# Building a nanobody against a DUF3781 protein, one swap at a time

The target was a bacterial DUF3781 domain-containing protein; DUF marks a domain of unknown function. The binder was a nanobody, a single antibody domain that reaches its target mainly through three loops, CDR1, CDR2 and CDR3. Structures and outcomes alike were computed by a model, and nothing here was measured at the bench. Residues are numbered sequentially along each chain, so the nanobody numbers don't follow an antibody scheme.

Target sequence: MEHLLKAIIMERLCYTQLVYDRINRKLGLHLSPQEIESFVSDIIKCTDEAHILKKGKNYYISNGTVHIRITINSATYRVITVDKI

Starting nanobody sequence: QVQLQESGGGLVQAGGSLRLSCAASGQTNLVLLLGWFRQAPGKEREFVALIQYKFPVGYYADSVQGRFTISRDNAETTVYLQMNSLKPEDTAVYYCAALRSGDNDDDTVNDYWGQGTQVTVSS

Folding the sequences together gives this model.
């Protein structure tokens, strides 16, 4: 039985048009959808799997070095939001 | 496995500018993110700016947005922080950091840090 949650997240991660605007607003950026996806992907890749927590219906991926948390739905793997932490 | 060497710090008057440099060497092909952080006396280290290695995408702390610009050269893993409109509140030791992928890297450190360079902004 495999326990590579981060690999599953990276494979299934998905976005809506609304979330791109939300990410730009929350982080003070002006990135294209492709640039946002690349940025979020790199933050997840640099985040230790021990800092991926399931709480309720969501995974919370917290990178304490860059002070960013990514929230995704644990059933659909849709990015819900990002936050400065 | 990644070595970081900072330079460019110094004393500058408020309203002035400085450009910091960070040269990365070693296993730099695994680096995904490069960033600048700072620590003022008696305070915790804080995030300043971050840049992706793959795309020249800069991300900034709110306190420096619009005044600082992070960039990298096209051919090297050298990262720059252009600091304009400096304020006394920007006085700190500035650290460069490199973040690598943590996926399946057995016992590999994901974060590498430089020794720091002092920036002092006089009023």
């Amino acid at each position: 039985m495999e326990h590579l949650l981060k690999a599953i997240i990276m494979e299934r991660l998905c976005y809506t048009q609304l979330v791109y605007d939300r990410i730009n607003r929350k982080l003070g950026l002006h990135l294209s959808p492709q640039e946002i996806e690349s940025f979020v992907s790199d933050i997840i890749k640099c985040t230790d799997e021990a800092h991926i927590l399931k709480k309720g219906k969501n995974y919370y991926i917290s990178n304490g070095t860059v002070h960013i948390r990514i929230t995704i739905n644990s059933a659909t793997y849709r990015v819900i939001t990002v936050d400065k932490i | 496995q990644v070595q970081l060497q900072e330079s460019g710090g110094g004393l500058v008057q408020a309203g002035g500018s400085l450009r910091l440099s960070c040269a990365a060497s070693g296993q730099t092909n695994l680096v995904l993110l490069l960033g600048w952080f700072r620590q003022a006396p008696g305070k915790e280290r804080e995030f300043v700016a971050l840049i992706q290695y793959k795309f020249p995408v800069g991300y900034y702390a709110d306190s420096v947005q619009g005044r600082f610009t992070i960039s990298r050269d096209n051919a090297e893993t050298t990262v720059y922080l252009q600091m304009n409109s400096l304020k006394p509140e920007d006085t700190a030791v500035y650290y460069c950091a490199a973040l690598r992928s943590g996926d399946n890297d057995d016992d590999t450190v994901n974060d590498y840090w430089g020794q720091g360079t002092q920036v002092t902004v006089s009023s």

In the starting model, the nanobody sat across target helices and a neighboring strand and loop region. From CDR1, the binder's L32 packed on the target's K45 and C46, while L33 reached D42, I43 and C46. CDR2 supplied much of the middle. There, L50 packed on the target's F39 and V66, Q52 hydrogen-bonded to S38 and D42, and Y59 covered a mostly greasy patch of L27, L29, F39, I68 and K84. F55 and V57 sat against S38 and L31. In CDR3, L99 packed on the target's C46 and T65, the backbone of G102 hydrogen-bonded to the backbone of K45, and D111 hydrogen-bonded to T65. Framework residues helped too: F37 and W113 touched T65, and D62 formed a salt bridge with K84.

Each trial below changed the working design, meaning the best one so far, and was compared with it.

## Trial 1: L32->D, Y59->R, G102->H

Affinity after L32->D, Y59->R and G102->H was predicted to stand far below that of the working design, which stayed as it was. The model could not place this variant with confidence, so only the old contacts can be discussed. L32 had packed on the target's K45 and C46, Y59 on its greasy patch, and G102 had paired backbone to backbone with K45. One likely factor is that D32 and R59 put charge where uncharged side chains had packed, but the three swaps can't be separated.

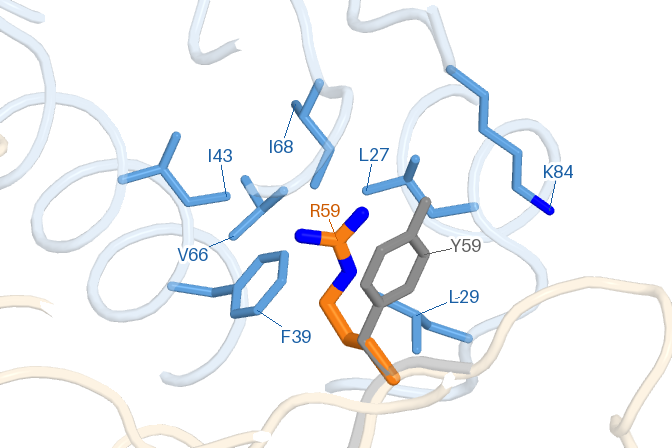
Close-up of Y59->R laid onto the earlier design's pose, near the target's L27, L29, F39 and K84, with the old side chain gray, the new one orange and the target's residues blue. Throughout, dashed lines are the polar contacts of just the one model drawn; the discussion ignores those that don't recur across predictions.

## Trial 2: Y59->F

The binder carrying Y59->F was predicted to underperform the working design, so Y59 was kept. This CDR2 swap removed a single hydroxyl and left the aromatic ring. F59 still packed on the target's L27, L29, F39, I68 and K84, exactly as Y59 had. The lost polarity may have mattered, though the modelled contacts show no hydrogen bond from that hydroxyl and don't themselves explain the drop.

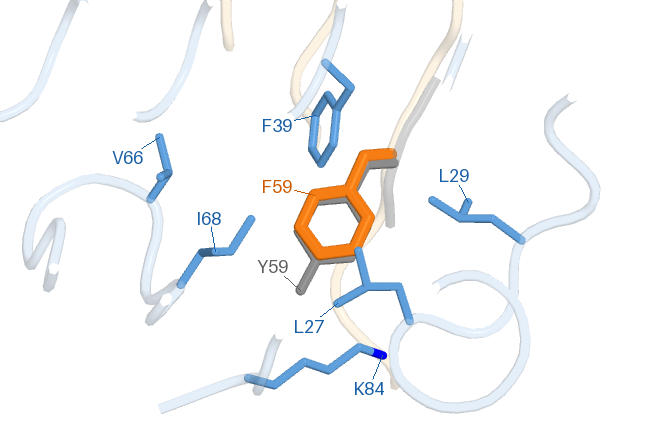
Close-up of Y59->F beside the target's L27, L29, F39, V66, I68 and K84.

## Trial 3: L50->M, R100->K

Together, L50->M and R100->K were expected to weaken binding, and the working design was unchanged. In CDR2, L50 had packed on the target's F39 and V66; M50 kept both and added I43. In CDR3, R100 had only grazed K45 and C46, and K100 did the same with its positive charge intact. Nothing was visibly lost, so the contacts don't explain the result, nor do they show which swap was responsible.

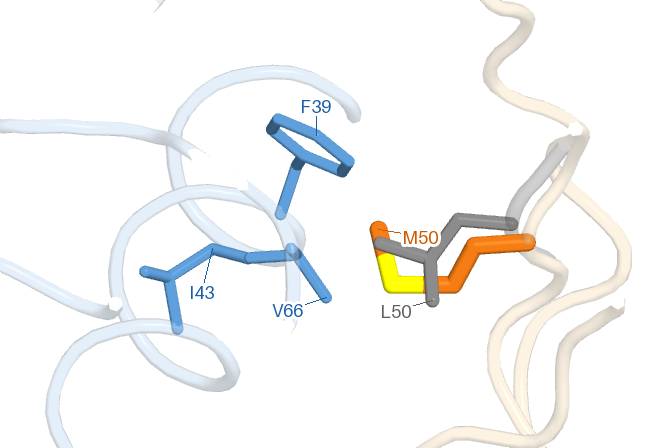
Close-up of L50->M beside the target's F39, I43 and V66.

## Trial 4: L32->H, Q52->G, V57->L

The trio L32->H, Q52->G and V57->L appeared, in the model, to impair binding badly, and it was not carried forward. No reliable placement came out of the calculation. Before the swaps, L32 packed on the target's K45 and C46, V57 packed on L31, and Q52 hydrogen-bonded to S38 and D42 while resting on F39. Glycine has no side chain with which to replace those Q52 bonds, a plausible part of the loss, but the shares of the other two swaps remain unknown.

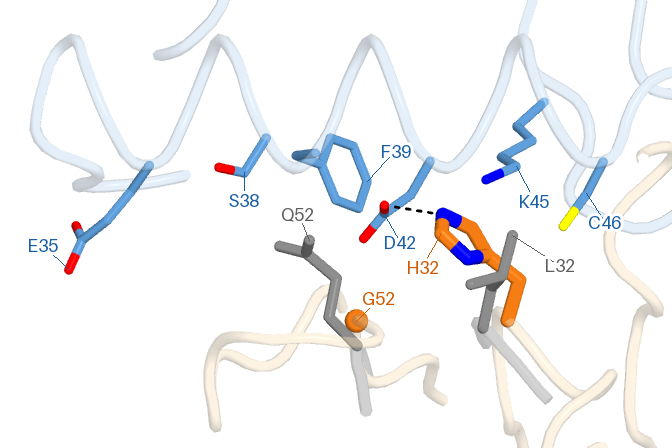
Close-up of L32->H and Q52->G near the target's S38, F39, D42, K45 and C46.

## Trial 5: L99->W, V109->A

The binder bearing L99->W and V109->A was predicted to stick to the target worse than the working design, which therefore stood. Both positions are in CDR3. W99 still packed on the target's C46 and T65, as L99 had, while residue 109 had no steady contact before or after. Elsewhere, the binder's F47 gained packing on V66, but Y59 lost L29 and D111 lost its hydrogen bond to T65. Those losses may have outweighed the gain, though the pair can't be untangled here.

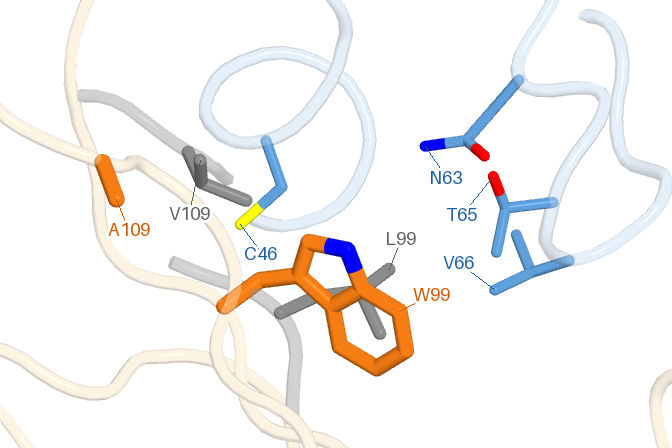
Close-up of L99->W and V109->A near the target's C46, N63, T65 and V66.

## Trial 6: Y59->Q, R100->A

My guess, from the model, is that Y59->Q and R100->A strongly weaken binding, so neither was kept. The complex could not be modelled with any certainty. Y59 had been the broad aromatic cover over the target's L27, L29, F39, I68 and K84, whereas R100 had made only marginal contact with K45 and C46. Glutamine is polar and has no ring, which probably suits that largely greasy patch poorly, although R100->A may have contributed.

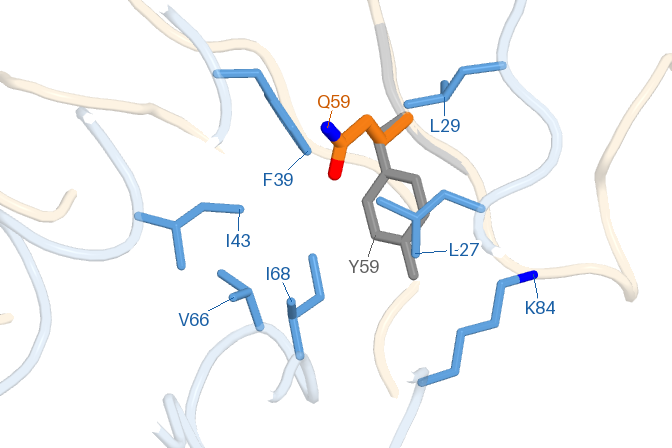
Close-up of Y59->Q laid onto the earlier design's pose, near the target's L27, L29, F39, I43, V66, I68 and K84.

## Trial 7: L50->V, N104->D

Affinity after L50->V and N104->D was predicted to stand below that of the working design, which was retained. L50 had packed on the target's F39 and V66, but the shorter V50 held neither steadily. In CDR3, N104 had made no steady contact, and D104 came only lightly against H3. The binder's L32 also picked up packing on D42. The likeliest reason for the drop is the side-chain bulk lost at position 50, with the caveat that two residues changed.

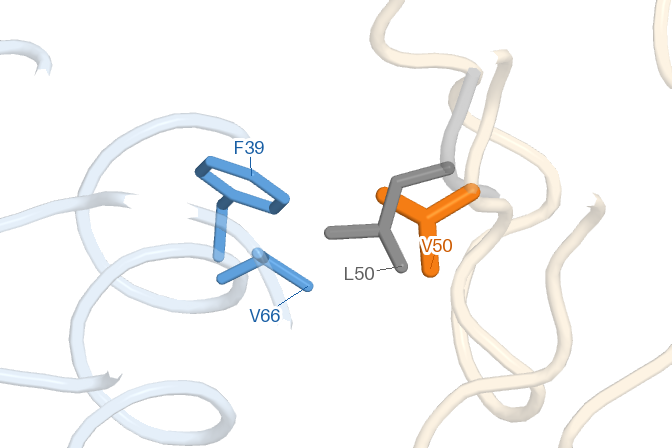
Close-up of L50->V beside the target's F39 and V66.

## Trial 8: L50->Y, S101->D

The nanobody carrying L50->Y and S101->D was predicted to bind far less well than the working design, and it was dropped. Its pose was too uncertain to read. L50 had filled a spot against the target's F39 and V66, and S101 in CDR3 had lain lightly against K45 and C46. Tyrosine is much larger than leucine and may not have fitted the space at position 50. The effect of D101 can't be judged separately.

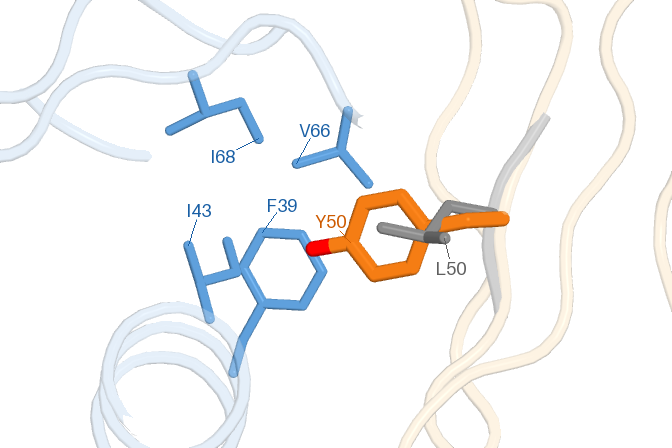
Close-up of L50->Y laid onto the earlier design's pose, near the target's F39, I43, V66 and I68.

## Trial 9: L99->Y

L99->Y was expected to improve binding, and the variant became the working design. The contacts make this a puzzle. L99 had packed on the target's C46 and T65, while Y99 touched them only lightly. The hydrogen bonds from G102 to K45 and from D111 to T65 were lost, as was the packing of Y59 on L29. In return, the binder's L32 gained D42, F47 gained V66 and F55 gained Q34. Those gains may have compensated, but a tally of contacts doesn't settle it.

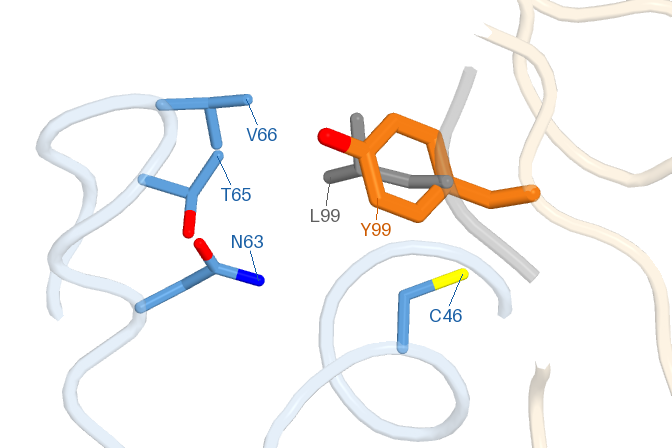
Close-up of L99->Y near the target's C46, N63, T65 and V66.

## Trial 10: Q52->L

In the model, Q52->L appeared to impair binding to the target severely, so Q52 remained. This CDR2 side chain had hydrogen-bonded to the backbone of the target's S38 and also to S38 and D42, while packing on S38 and F39. With leucine there, the model gave no dependable pose. Leucine is similar in size but can't form hydrogen bonds through its side chain, which probably left those polar partners unsatisfied. Only one residue changed, so the predicted loss belongs to this swap.

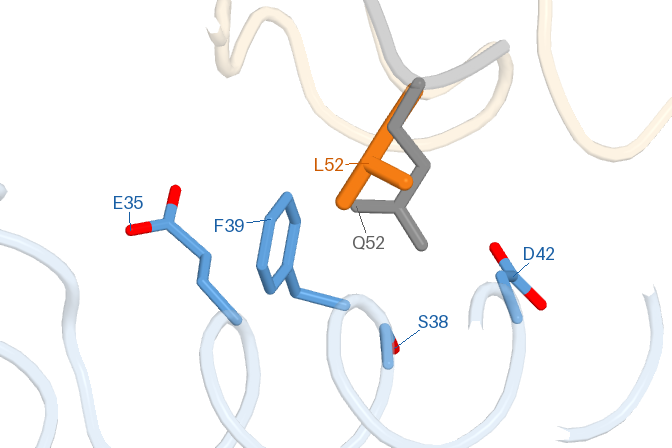
Close-up of Q52->L near the target's E35, S38, F39 and D42.

## Trial 11: L50->Y, Y59->R

The binder bearing L50->Y and Y59->R was predicted to stick to the target much worse than the working design, and both swaps were discarded. Again the arrangement could not be trusted. The two side chains are neighbors in CDR2: L50 had packed on the target's F39 and V66, and Y59 on L27, F39, I68 and K84. Arginine would bring a positive charge close to the positively charged K84, a likely penalty, but the pair was tested only together.

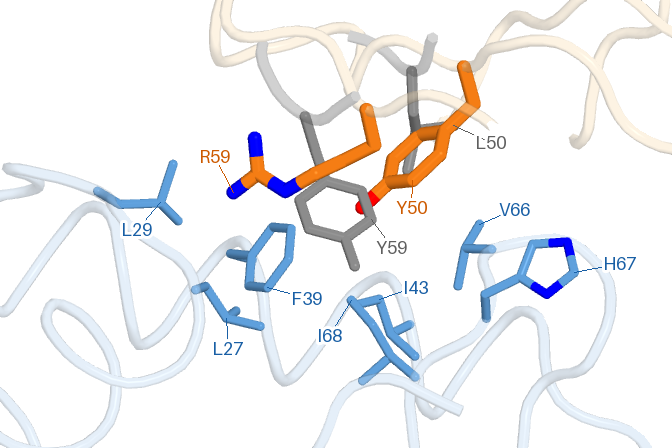
Close-up of Y59->R and L50->Y near the target's L27, L29, F39, I43, V66, H67 and I68.

## Trial 12: Y99->N

My guess, again from the model, is that Y99->N greatly weakens binding; Y99 was kept. The tyrosine had made only light contact with the target's C46 and T65, yet replacing it left the model without a confident placement. Asparagine is smaller and has no aromatic ring, so the loss of that bulk is a reasonable suspect. The light contacts alone wouldn't have foretold so large a drop.

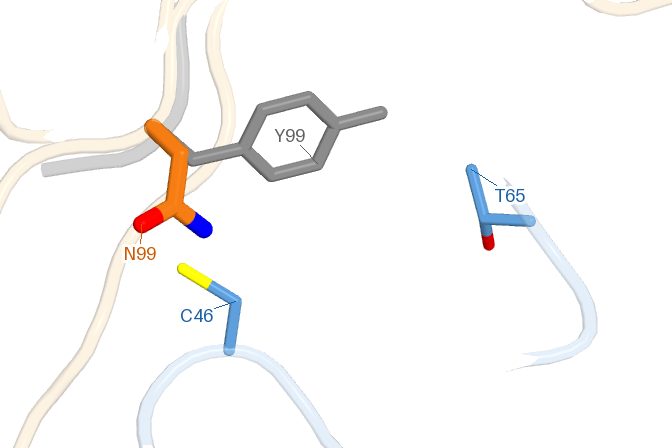
Close-up of Y99->N laid onto the earlier design's pose, near the target's C46 and T65.

## Trial 13: V109->A

Affinity after V109->A was predicted to stand far below that of the working design, which was left alone. By this stage V109, in CDR3, was packing on the target's K45 and C46. Alanine keeps the greasy character but is smaller, so it probably filled that space less well; no confident pose was available to check this. The same swap had accompanied L99->W in trial 5 and may have contributed to that drop, although V109 had no steady contact in that earlier design.

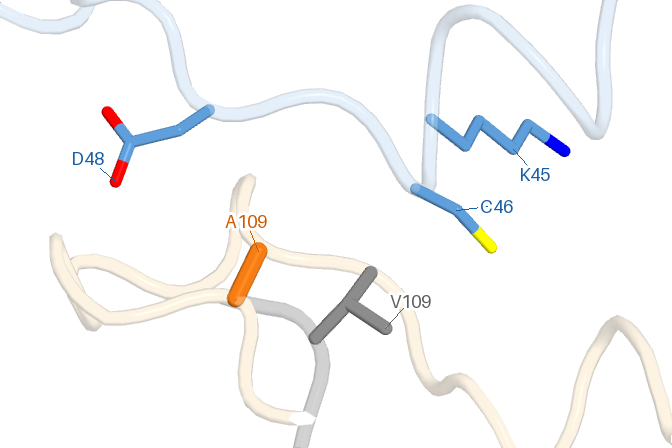
Close-up of V109->A near the target's K45, C46 and D48.

## Trial 14: L34->M, Q52->L, F55->L

The nanobody carrying L34->M, Q52->L and F55->L was predicted to underperform the working design by a wide margin, so none was adopted. The modelled pose was unreliable. L34 had no steady contact to lose, but Q52 had its hydrogen bonds to S38 and D42, and F55 packed on the target's Q34, E35 and S38. Losing the Q52 bonds probably mattered, since Q52->L alone had been predicted to do large harm. What F55->L or L34->M added is unknown.

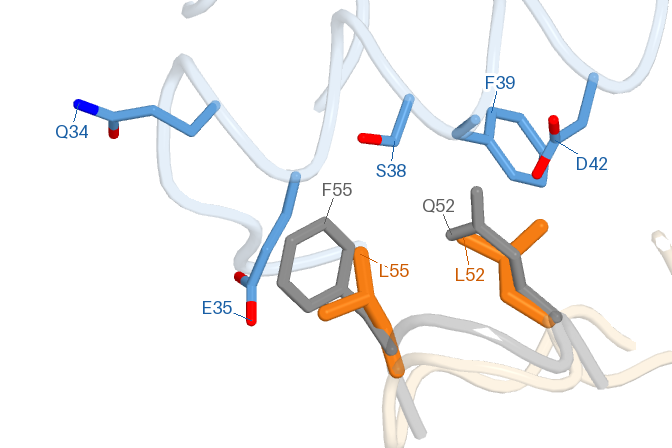
Close-up of Q52->L and F55->L near the target's Q34, E35, S38, F39 and D42.

## Trial 15: G102->K, D107->Y

G102->K and D107->Y were together expected to improve binding, and both were carried into the working design. Position 102 had no steady target contact before or after. Position 107 changed character: D107 had formed a salt bridge with the target's K45, whereas Y107 packed on H3, K6, A7, M10 and K45, and its backbone hydrogen-bonded to K6. The wider reach of a large aromatic side chain may have more than repaid the lost salt bridge, though K102 can't be ruled out as a contributor.

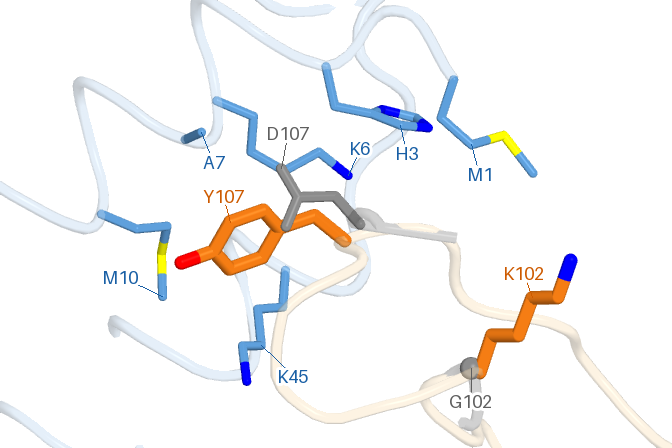
Close-up of D107->Y and G102->K near the target's M1, H3, K6, A7, M10 and K45.

## Trial 16: P56->G, S101->E, D105->N

The combination of P56->G, S101->E and D105->N appeared, in the model, to improve binding to the target, and it became the working design. Positions 56 and 105 made no steady contact before or after. S101 had made none either, but E101 packed on the target's K45 and formed a salt bridge with it. Opposite charges offer a natural explanation, particularly as D107 no longer served that lysine. Some contacts went: L33 lost D42, Q52 lost its bond to the backbone of S38, and Y107 lost H3. The three swaps were not tested apart.

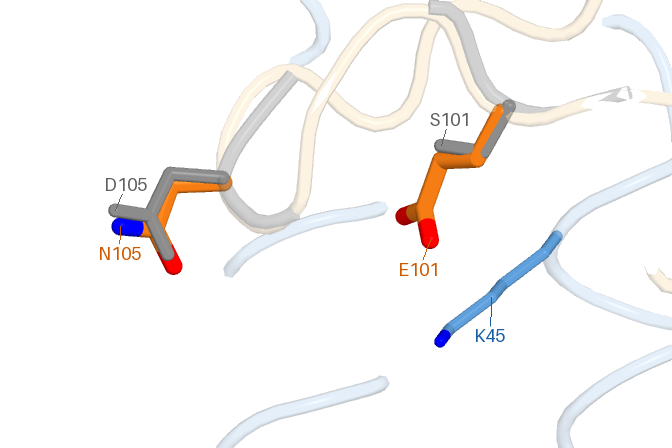
Close-up of S101->E and D105->N near the target's K45.

## Trial 17: L32->V

The binder bearing L32->V was predicted to stick to the target worse than the working design, so L32 stayed. In CDR1, L32 had packed on the target's D42, K45 and C46; V32 held only D42. Valine is just as greasy but shorter, and that lost reach probably accounts for the drop. With a single residue changed, the predicted effect can be assigned to it.

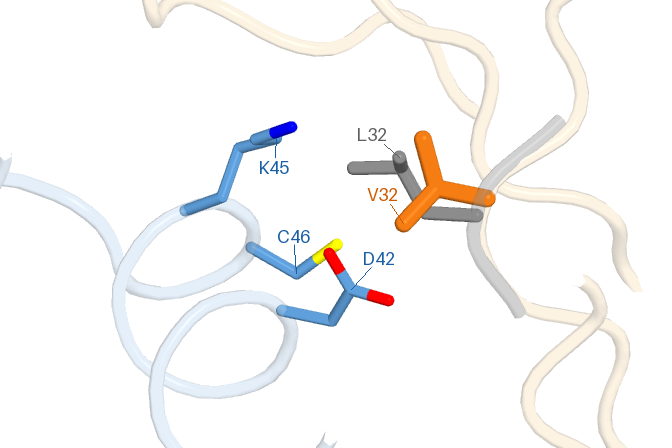
Close-up of L32->V beside the target's D42, K45 and C46.

## Trial 18: L30->S

My guess, following the model, is that L30->S weakens binding, and L30 was kept. This CDR1 residue had no steady target contact as leucine or as serine, so any effect was indirect. E101 lost its salt bridge with the target's K45, and Y107 lost A7 and M10, while L33 gained D42 and I43 and Y99 gained T65. The lost contacts may have cost more than the new ones returned, but how a change at position 30 led to them is unclear.

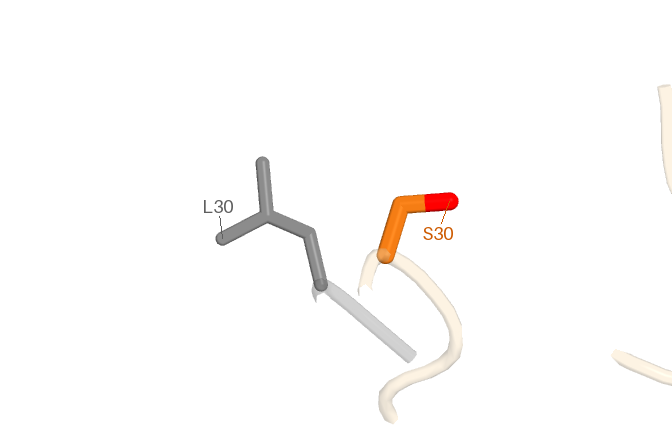
Close-up of L30->S, with no target residue close enough to be drawn.

## Trial 19: Q52->L, K54->V, Y59->F

Affinity after Q52->L, K54->V and Y59->F was predicted to stand far below that of the working design, which was not altered. No trustworthy pose emerged. Q52 had hydrogen-bonded to the target's S38 and D42, K54 had skimmed S38, and Y59 had packed on L27, F39 and I68. The missing Q52 bonds are the likeliest factor, since Q52->L alone had already been predicted to do great harm and Y59->F alone a more moderate amount. K54->V was never isolated.

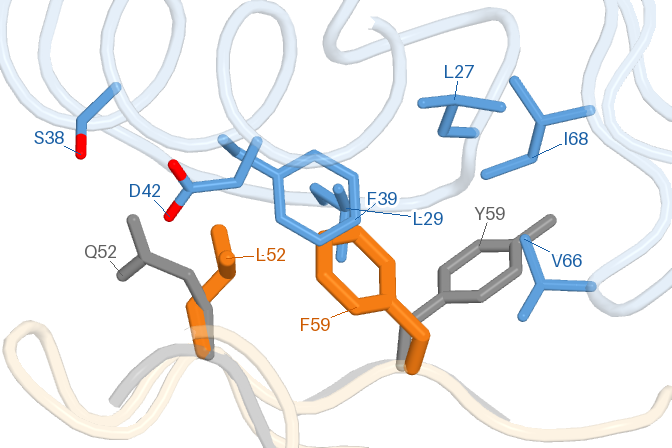
Close-up of Y59->F and Q52->L laid onto the earlier design's pose, near the target's L27, L29, S38, F39, D42, V66 and I68.

## The best design

The best design was the one reached in trial 16. It differs from the start by L99->Y, G102->K, D107->Y, P56->G, S101->E and D105->N, and its predicted binding is far better than the starting design's.

Final nanobody sequence: QVQLQESGGGLVQAGGSLRLSCAASGQTNLVLLLGWFRQAPGKEREFVALIQYKFGVGYYADSVQGRFTISRDNAETTVYLQMNSLKPEDTAVYYCAAYREKDNNDYTVNDYWGQGTQVTVSS

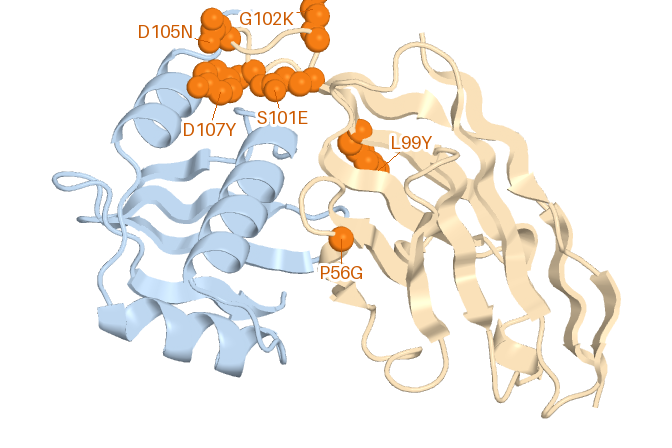
The whole final complex, with the target pale blue, the binder pale orange and the side chains that differ from the start shown as orange spheres.

## What this target wants from a binder

The predictions favor a greasy center with precise polar contacts around it. At position 50, leucine against the target's F39 and V66 was preferred to methionine, valine or tyrosine, though each alternative came with another swap. Position 59 favors tyrosine over the target's L27, F39 and I68. Phenylalanine alone was predicted to be worse, and arginine and glutamine fared badly in combinations. Position 52 needs a side chain that can hydrogen-bond to S38 and D42, and leucine there is the clearest thing to avoid.

Around K45 and C46, the predictions favor leucine at 32 and valine at 109, since trimming either one alone was expected to hurt. Tyrosine suits position 99 better than leucine or asparagine, for reasons the contacts only partly show. An acid at 101 looks useful for pairing with K45, and a large aromatic at 107 for covering K6, A7 and M10, but both arrived with companions, so their individual credit is unproven.

Finally, a residue without target contact isn't automatically free to change, as L30->S suggests. Contact counts are a guide to these predictions, not a substitute for testing each swap alone.